# Designing a helical minibinder for an acyl carrier protein

A protein surface that mixes carboxylates with exposed hydrocarbon poses two chemical problems at once. Its nonpolar groups offer something to bury, but covering them can also strip water from neighboring charges, which then need partners of their own. The site considered here, on an acyl carrier protein from Flavobacterium, is a largely helical surface of this kind.

Our binder is a 92-residue minibinder. All structures and changes in binding described here come from computer prediction, and none from laboratory measurement.

Target sequence: MNKQETIQELKAIVKPYILNQEAFDSLTEDTDFINDLKINSANLVDVILDIEEKYNILIDNESMERMINVKAAMAIIETKLAEKSSESPEK

Starting binder sequence: SIDAIIAAKNLKELAEIVKDAGKLYETVKGLEAPKEDKDMAFLQISLIPENFEKVKELYKNGVSPRSPEAMRPYNKVRHLHVALKLGVKKMQ

Here is the predicted structure of the unmutated complex.
């Protein structure tokens, strides 16, 4: 998984939901979805749906609880992509 | 057809989620917890049947349950249910 490419993809995914443009423009791995970008928790479900659709993965409840910032989201995506490959080879 | 089997399975699953959301409504109503936490739970509870209706309408209109159009409201119900259960557990 290309880390820089994934960061840019996540930036595009969150863009419709952010309320803090400055934090969005300066987005890093440490950028917090709620506290920095000001995404409300109801809209975080929509971010998760967009991630699932983009990567063809399923994000479970434990992962949803841990997805506080960009770094966490990248780690979750990497983990779920690895699980997808080992459980369900290309069909 | 495989789509008919998937649609039937999905509708059964979502109907169970709507029923559980109704039980969780009664639970949340009785909890002593911060207003903002209860309000988020009530919002999630209201959105669950709303998105279940979207899934039913799409399937009625012949949209494949495996299509992205149908998958989004289906997965939204599932994720709202997970978020609701986590929020309720936190308030208890």
């Amino acid at each position: 998984m290309n880390k820089q490419e994934t960061i840019q993809e996540l930036k595009a995914i969150v863009k419709p939901y952010i309320l803090n443009q400055e934090a969005f423009d300066s987005l890093t791995e440490d950028t917090d979805f709620i506290n920095d970008l000001k995404i409300n928790s109801a809209n975080l479900v929509d971010v998760i749906l967009d991630i699932e659709e983009k990567y063809n993965i399923l994000i479970d409840n434990e992962s949803m609880e841990r997805m506080i910032n960009v770094k966490a989201a990248m780690a979750i995506i990497e983990t779920k992509l690895a699980e997808k490959s080992s459980e369900s080879p290309e069909k | 057809s495989i789509d008919a089997i998937i649609a039937a399975k999905n509708l059964k699953e979502l109907a169970e989620i709507v029923k559980d959301a109704g039980k969780l409504y009664e639970t949340v109503k009785g909890l002593e917890a911060p207003k903002e936490d209860k309000d988020m739970a009530f919002l999630q509870i209201s959105l669950i049947p709303e998105n279940f209706e979207k899934v039913k309408e799409l399937y009625k209109n012949g949209v494949s349950p495996r299509s992205p159009e149908a998958m989004r409201p289906y997965n939204k119900v599932r994720h709202l249910h997970v978020a609701l259960k986590l929020g309720v557990k936190k308030m208890q």

The starting design meets the target through its helix 3. Binder R72 and K76 face acidic side chains, while binder H79, L80 and V82 lie against a more nonpolar stretch. Every edit is made in the binder, and each mutant is built on and compared with the reference, the best design up to that point.

## Helix 3 and the scaffold behind it

We begin with A83M, in helix 3, where the small alanine only grazes target M64. Computed binding goes up sharply, and this mutant becomes the reference. The methionine makes light contact with target S41, L44 and V45, and binder Q44 gains a hydrogen bond to target S41. A long, flexible side chain probably reaches nonpolar surface that a methyl group cannot, and may help settle helix 2 against the target too.

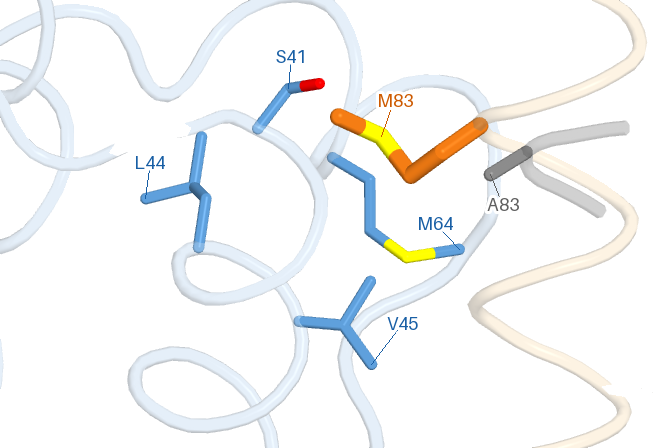
A83M near target S41, L44, V45 and M64, with the old side chain in gray, the new one in orange and target residues in blue. The close-ups each come from a single predicted structure, whose polar contacts are dashed; some don't hold up in repeat predictions, and the text doesn't count them.

T27I replaces a threonine in helix 1 that has no lasting contact with the target. Predicted affinity is essentially unchanged, so the reference stays. The isoleucine also lies away from the interface, where its extra hydrophobicity has no target surface to act on.

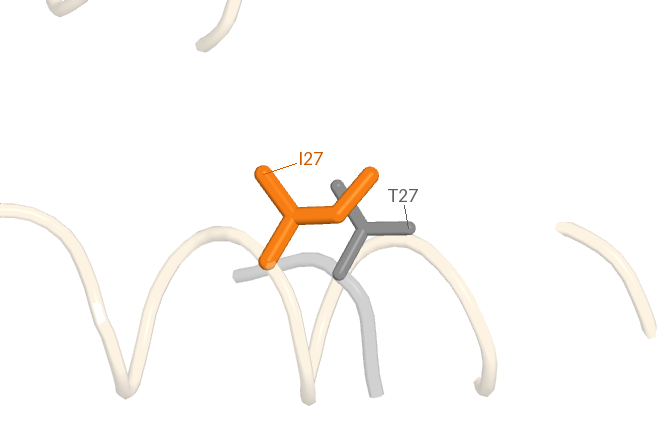
T27I, with no target residue close enough to be drawn.

## The charged and aromatic side chains of helix 3

R72E reverses the charge of an arginine that forms salt bridges with target D46, D50 and E53 and rests against L49. The mutant underperforms badly in silico and is dropped. No reliable bound arrangement emerges, so there are no new contacts to read. The likely cause is the loss of a cation that pairs with the acidic cluster, compounded by placing another carboxylate there.

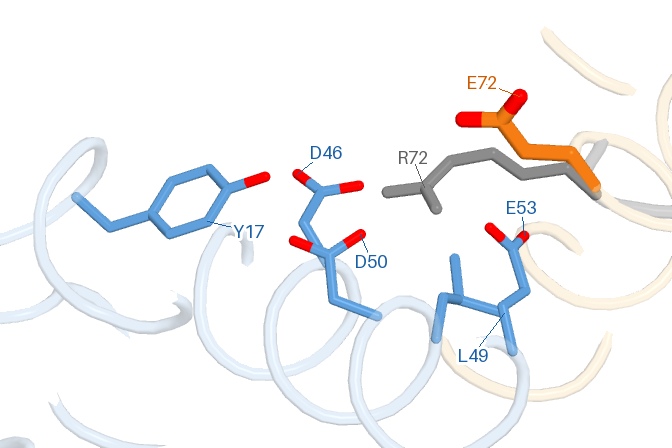
R72E overlaid on the reference pose, beside target Y17, D46, L49, D50 and E53.

K76F+H79F puts phenylalanines on successive turns of helix 3. In the reference, K76 pairs with target D46 and leans on L49, while H79 lies against target V45, L49, E52 and M64 and hydrogen-bonds to E52. Predicted affinity is far lower, and the pair is rejected. The binder's placement becomes uncertain. Phenylalanine can supply neither the salt bridge nor the hydrogen bond, but we cannot tell which loss matters more.

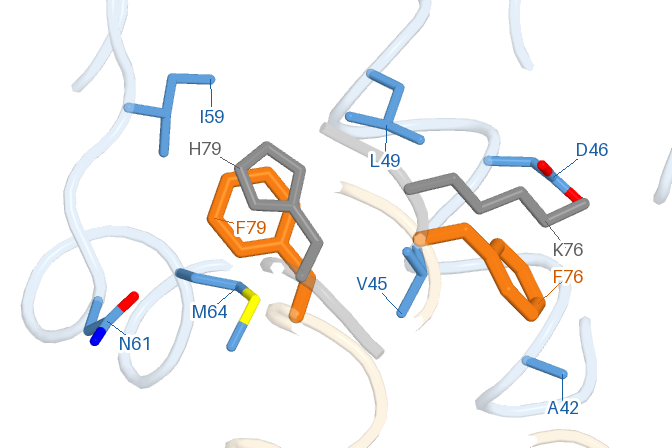
K76F+H79F, shown with target A42, V45, D46, L49, I59, N61 and M64.

## Around the edges of helices 2 and 3

In M40Q+N75Q, the helix 2 methionine being replaced sits against target N40, and the helix 3 asparagine just brushes target L49. Computed binding holds about level, and neither edit is kept. Binder Q40 maintains the contact with target N40, Q75 hydrogen-bonds to target E52, and M83 settles against target L44. An added hydrogen bond need not pay, perhaps because exposed polar groups already have good partners in water.

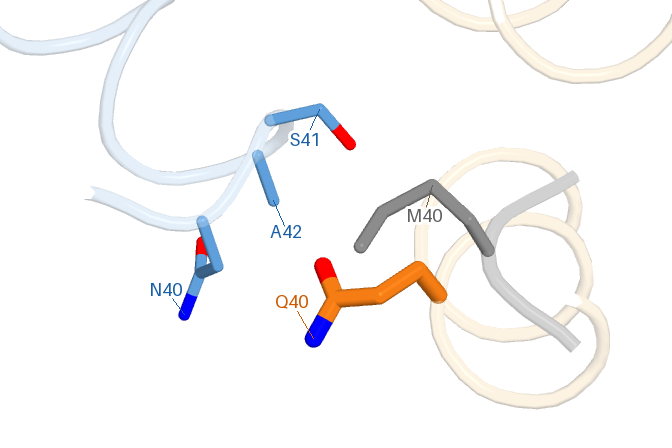
M40Q beside target N40, S41 and A42.

H79F+L80I changes the histidine that hydrogen-bonds to target E52, along with the neighboring leucine, which covers target V45. Computed binding goes down steeply, so the reference stands. The model cannot place this mutant with confidence. Losing the histidine's polar ring is one plausible cause, and the β-branched isoleucine may also fit the helix less well than leucine.

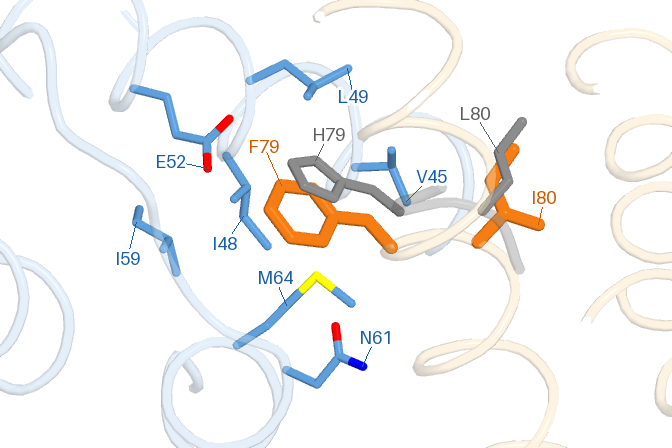
H79F+L80I among target V45, I48, L49, E52, I59, N61 and M64.

G30S+G87L replaces glycines in helices 1 and 3, neither of which touches the target consistently. This mutant outperforms the reference in silico and takes its place. The new side chains make no steady target contact either, although binder Q44 now packs against target A42 and M83 against target L44. The effect may be indirect: glycine favors helices poorly, and replacing it could steady the binding face. Neither edit is tested alone, so the credit belongs to the pair.

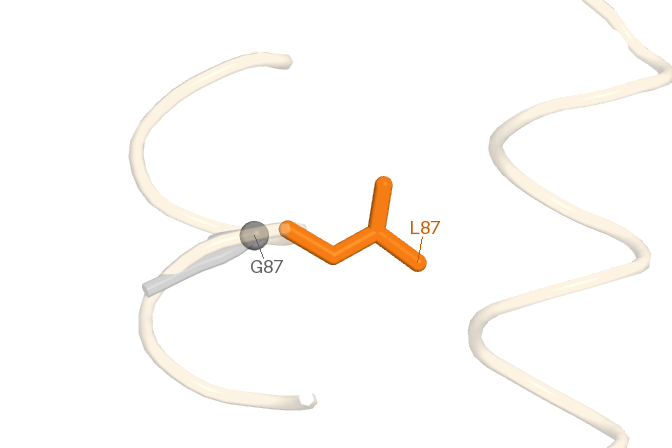
G87L, with no target residue near enough to appear.

## Across the binding face and out to helix 1

R72M+H79W exchanges the arginine at the target's acidic cluster for methionine, and the histidine beside target E52 for tryptophan. Predicted affinity falls a long way, and both edits are discarded. No dependable pose is found. Methionine keeps length without charge, and tryptophan, though able to donate a hydrogen bond, may be too bulky for the histidine's space.

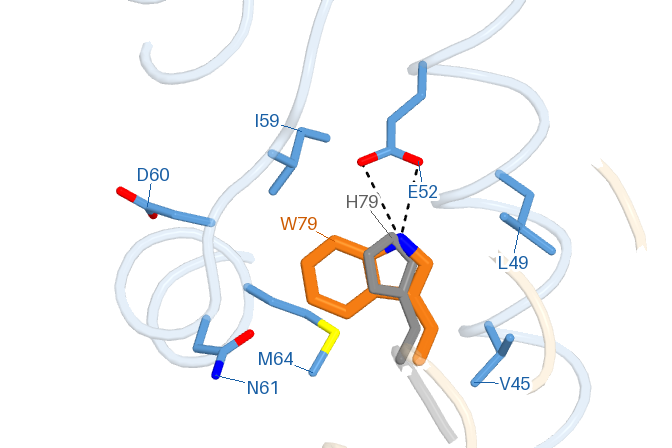
H79W with target V45, L49, E52, I59, D60, N61 and M64.

A4E adds a negative charge early in helix 1, at an alanine that does not engage the target. The mutant performs much like the reference in silico and is not adopted. The glutamate makes no steady contact, and is presumably too far from the target's acids to be repelled.

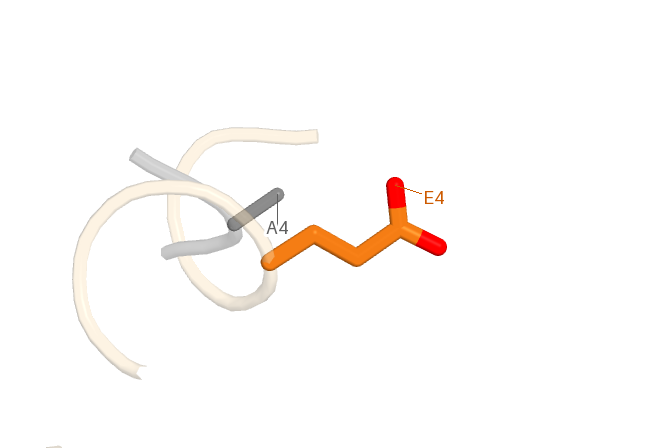
A4E, with no target residue within drawing range.

L80F+M83L reshapes the nonpolar part of helix 3, where L80 covers target V45 and M83 lies on target L44 and V45. The result is a large drop in computed binding, and we retain the reference. The docking is no longer well defined. Both replacements are hydrophobic, which suggests that shape matters here: the phenyl ring may crowd the interface, or leucine may lack methionine's reach.

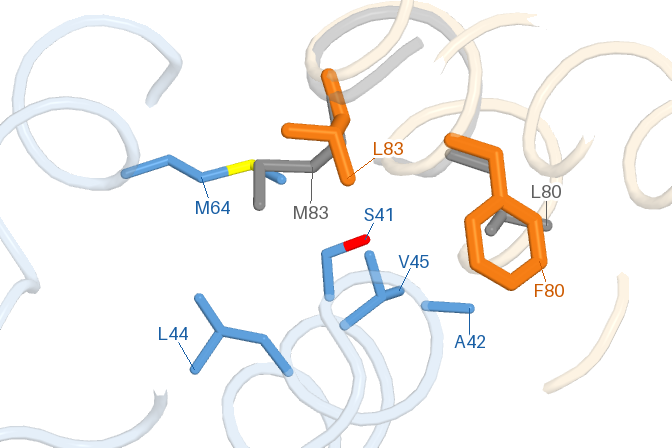
L80F+M83L facing target S41, A42, L44, V45 and M64.

L43V+L86I makes two conservative changes, at a helix 2 leucine that skims target A42 and a helix 3 leucine that rests on target E65. Predicted affinity hardly moves, and the leucines stay. Valine and isoleucine reproduce those same contacts, so these peripheral positions seem to tolerate modest changes of shape.

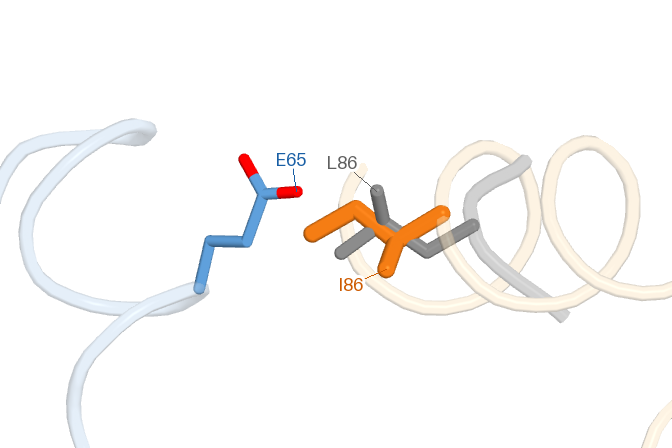
L86I next to target E65.

## Helix 2 and the acidic cluster

M40A+R72L shortens the methionine that touches target N40 and puts leucine in place of the arginine that pairs with target D46, D50 and E53. In silico, the mutant underperforms by a wide margin and is set aside. Its position on the target is unresolved. Since R72E alone causes a large predicted loss, removing the arginine is the stronger suspect, though M40A may contribute.

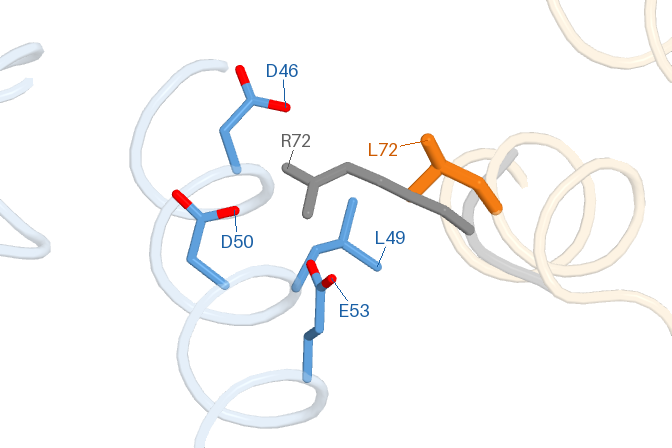
R72L near target D46, L49, D50 and E53.

L47F+R72F introduces aromatic rings at a helix 2 leucine in faint contact with target A42 and at the same salt-bridging arginine. Computed binding is much weaker, and neither edit goes forward. Again the model offers no trustworthy complex. The part played by L47F is unknown, but glutamate, methionine, leucine and phenylalanine at binder position 72 all lack the positive charge, the simplest explanation for their shared outcome.

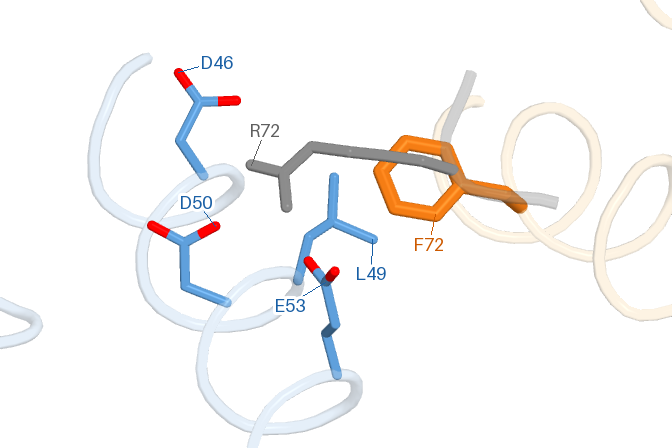
R72F near target D46, L49, D50 and E53.

## Helices 1 and 2, and the contact with target D46

A15E changes a helix 1 alanine that lies clear of the target. There is no appreciable change in predicted affinity, so the alanine remains. The glutamate finds no target partner. As with A4E, a negative charge appears harmless away from the interface.

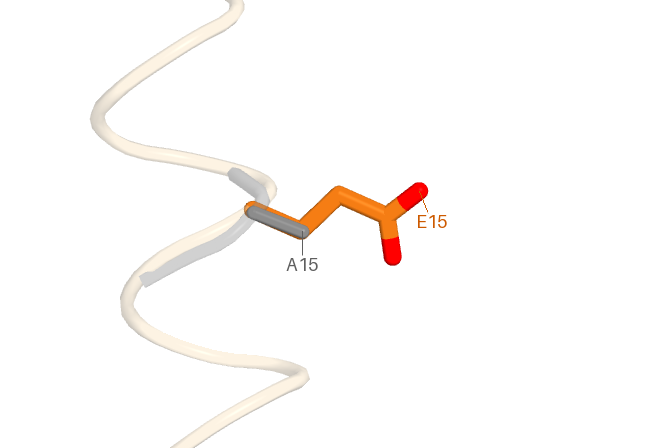
A15E, with no target residue close enough to show.

N10M+Q44V alters a helix 1 asparagine with no stable target contact, and the helix 2 glutamine that hydrogen-bonds to target S41 and packs against A42. Predicted affinity is higher, making this mutant the reference. M10 stays off the interface, while V44 gives up the hydrogen bond and keeps the contact with target A42. Binder M40, M83 and L87 now all press against target S41. The smaller valine may let these side chains close in, although a contribution from N10M cannot be excluded.

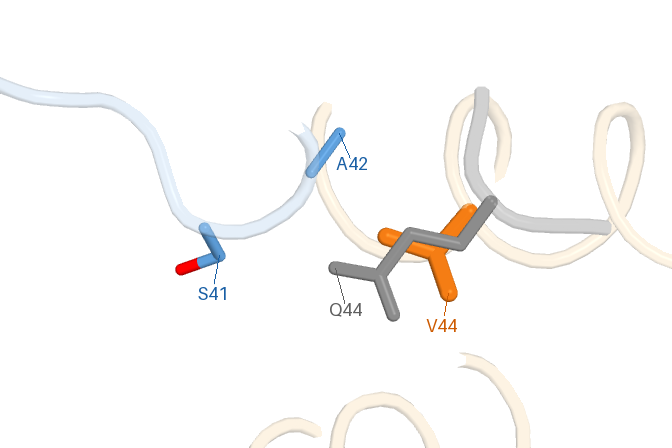
Q44V beside target S41 and A42.

Y59F+K76G removes the hydroxyl from a helix 2 tyrosine outside the interface, and the whole side chain from the lysine that pairs with target D46 and lies along L49. Computed binding goes down severely, leaving the reference in place. The mutant has no convincing pose. Both replacements tried at K76 sacrifice its salt bridge, and glycine may also loosen the helix, but each comes with a second edit that could share the blame.

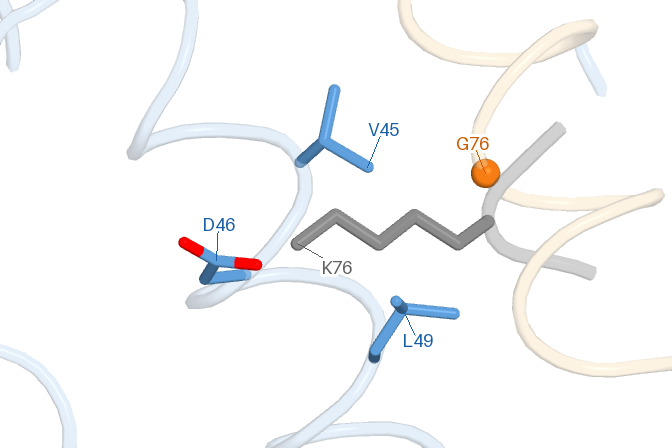
K76G with target V45, D46 and L49.

## What this target wants from a binder

The best design overall carries N10M+G30S+Q44V+A83M+G87L. Its predicted affinity is far higher than that of the starting design, and its interface is modelled with confidence.

Final binder sequence: SIDAIIAAKMLKELAEIVKDAGKLYETVKSLEAPKEDKDMAFLVISLIPENFEKVKELYKNGVSPRSPEAMRPYNKVRHLHVMLKLLVKKMQ

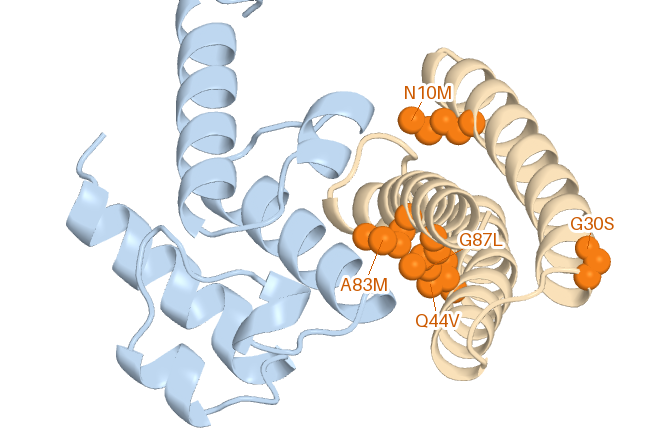
The final complex, with the target in pale blue, the binder in pale orange and the side chains that differ from the start as orange spheres.

The predictions favor a helix 3 that presents positive charge followed by well-fitted nonpolar side chains. Binder R72 pairs with target D46, D50 and E53, and binder K76 with target D46, while both cover target L49. Binder H79 supplies a compact polar ring that hydrogen-bonds to target E52 amid nonpolar neighbors. The evidence is firmest for R72, since K76 and H79 are only changed alongside other residues.

Farther along, the predictions favor keeping leucine at binder position 80, over target V45, and placing methionine at 83, where it reaches target S41, L44, V45 and M64. A83M is the one improvement traced to a single edit. Binder V82 and L86 extend the contact to target N61, M64 and E65, while binder M40, L43, V44 and L87 enclose target N40, S41 and A42. Replacing the helical glycines at binder positions 30 and 87 is also favored, as a pair.

The changes to avoid, on this computed evidence, are removing or reversing the charges that face the acidic cluster and putting larger aromatic rings at binder positions 79 and 80. Single edits on helix 1, away from the target, make little predicted difference.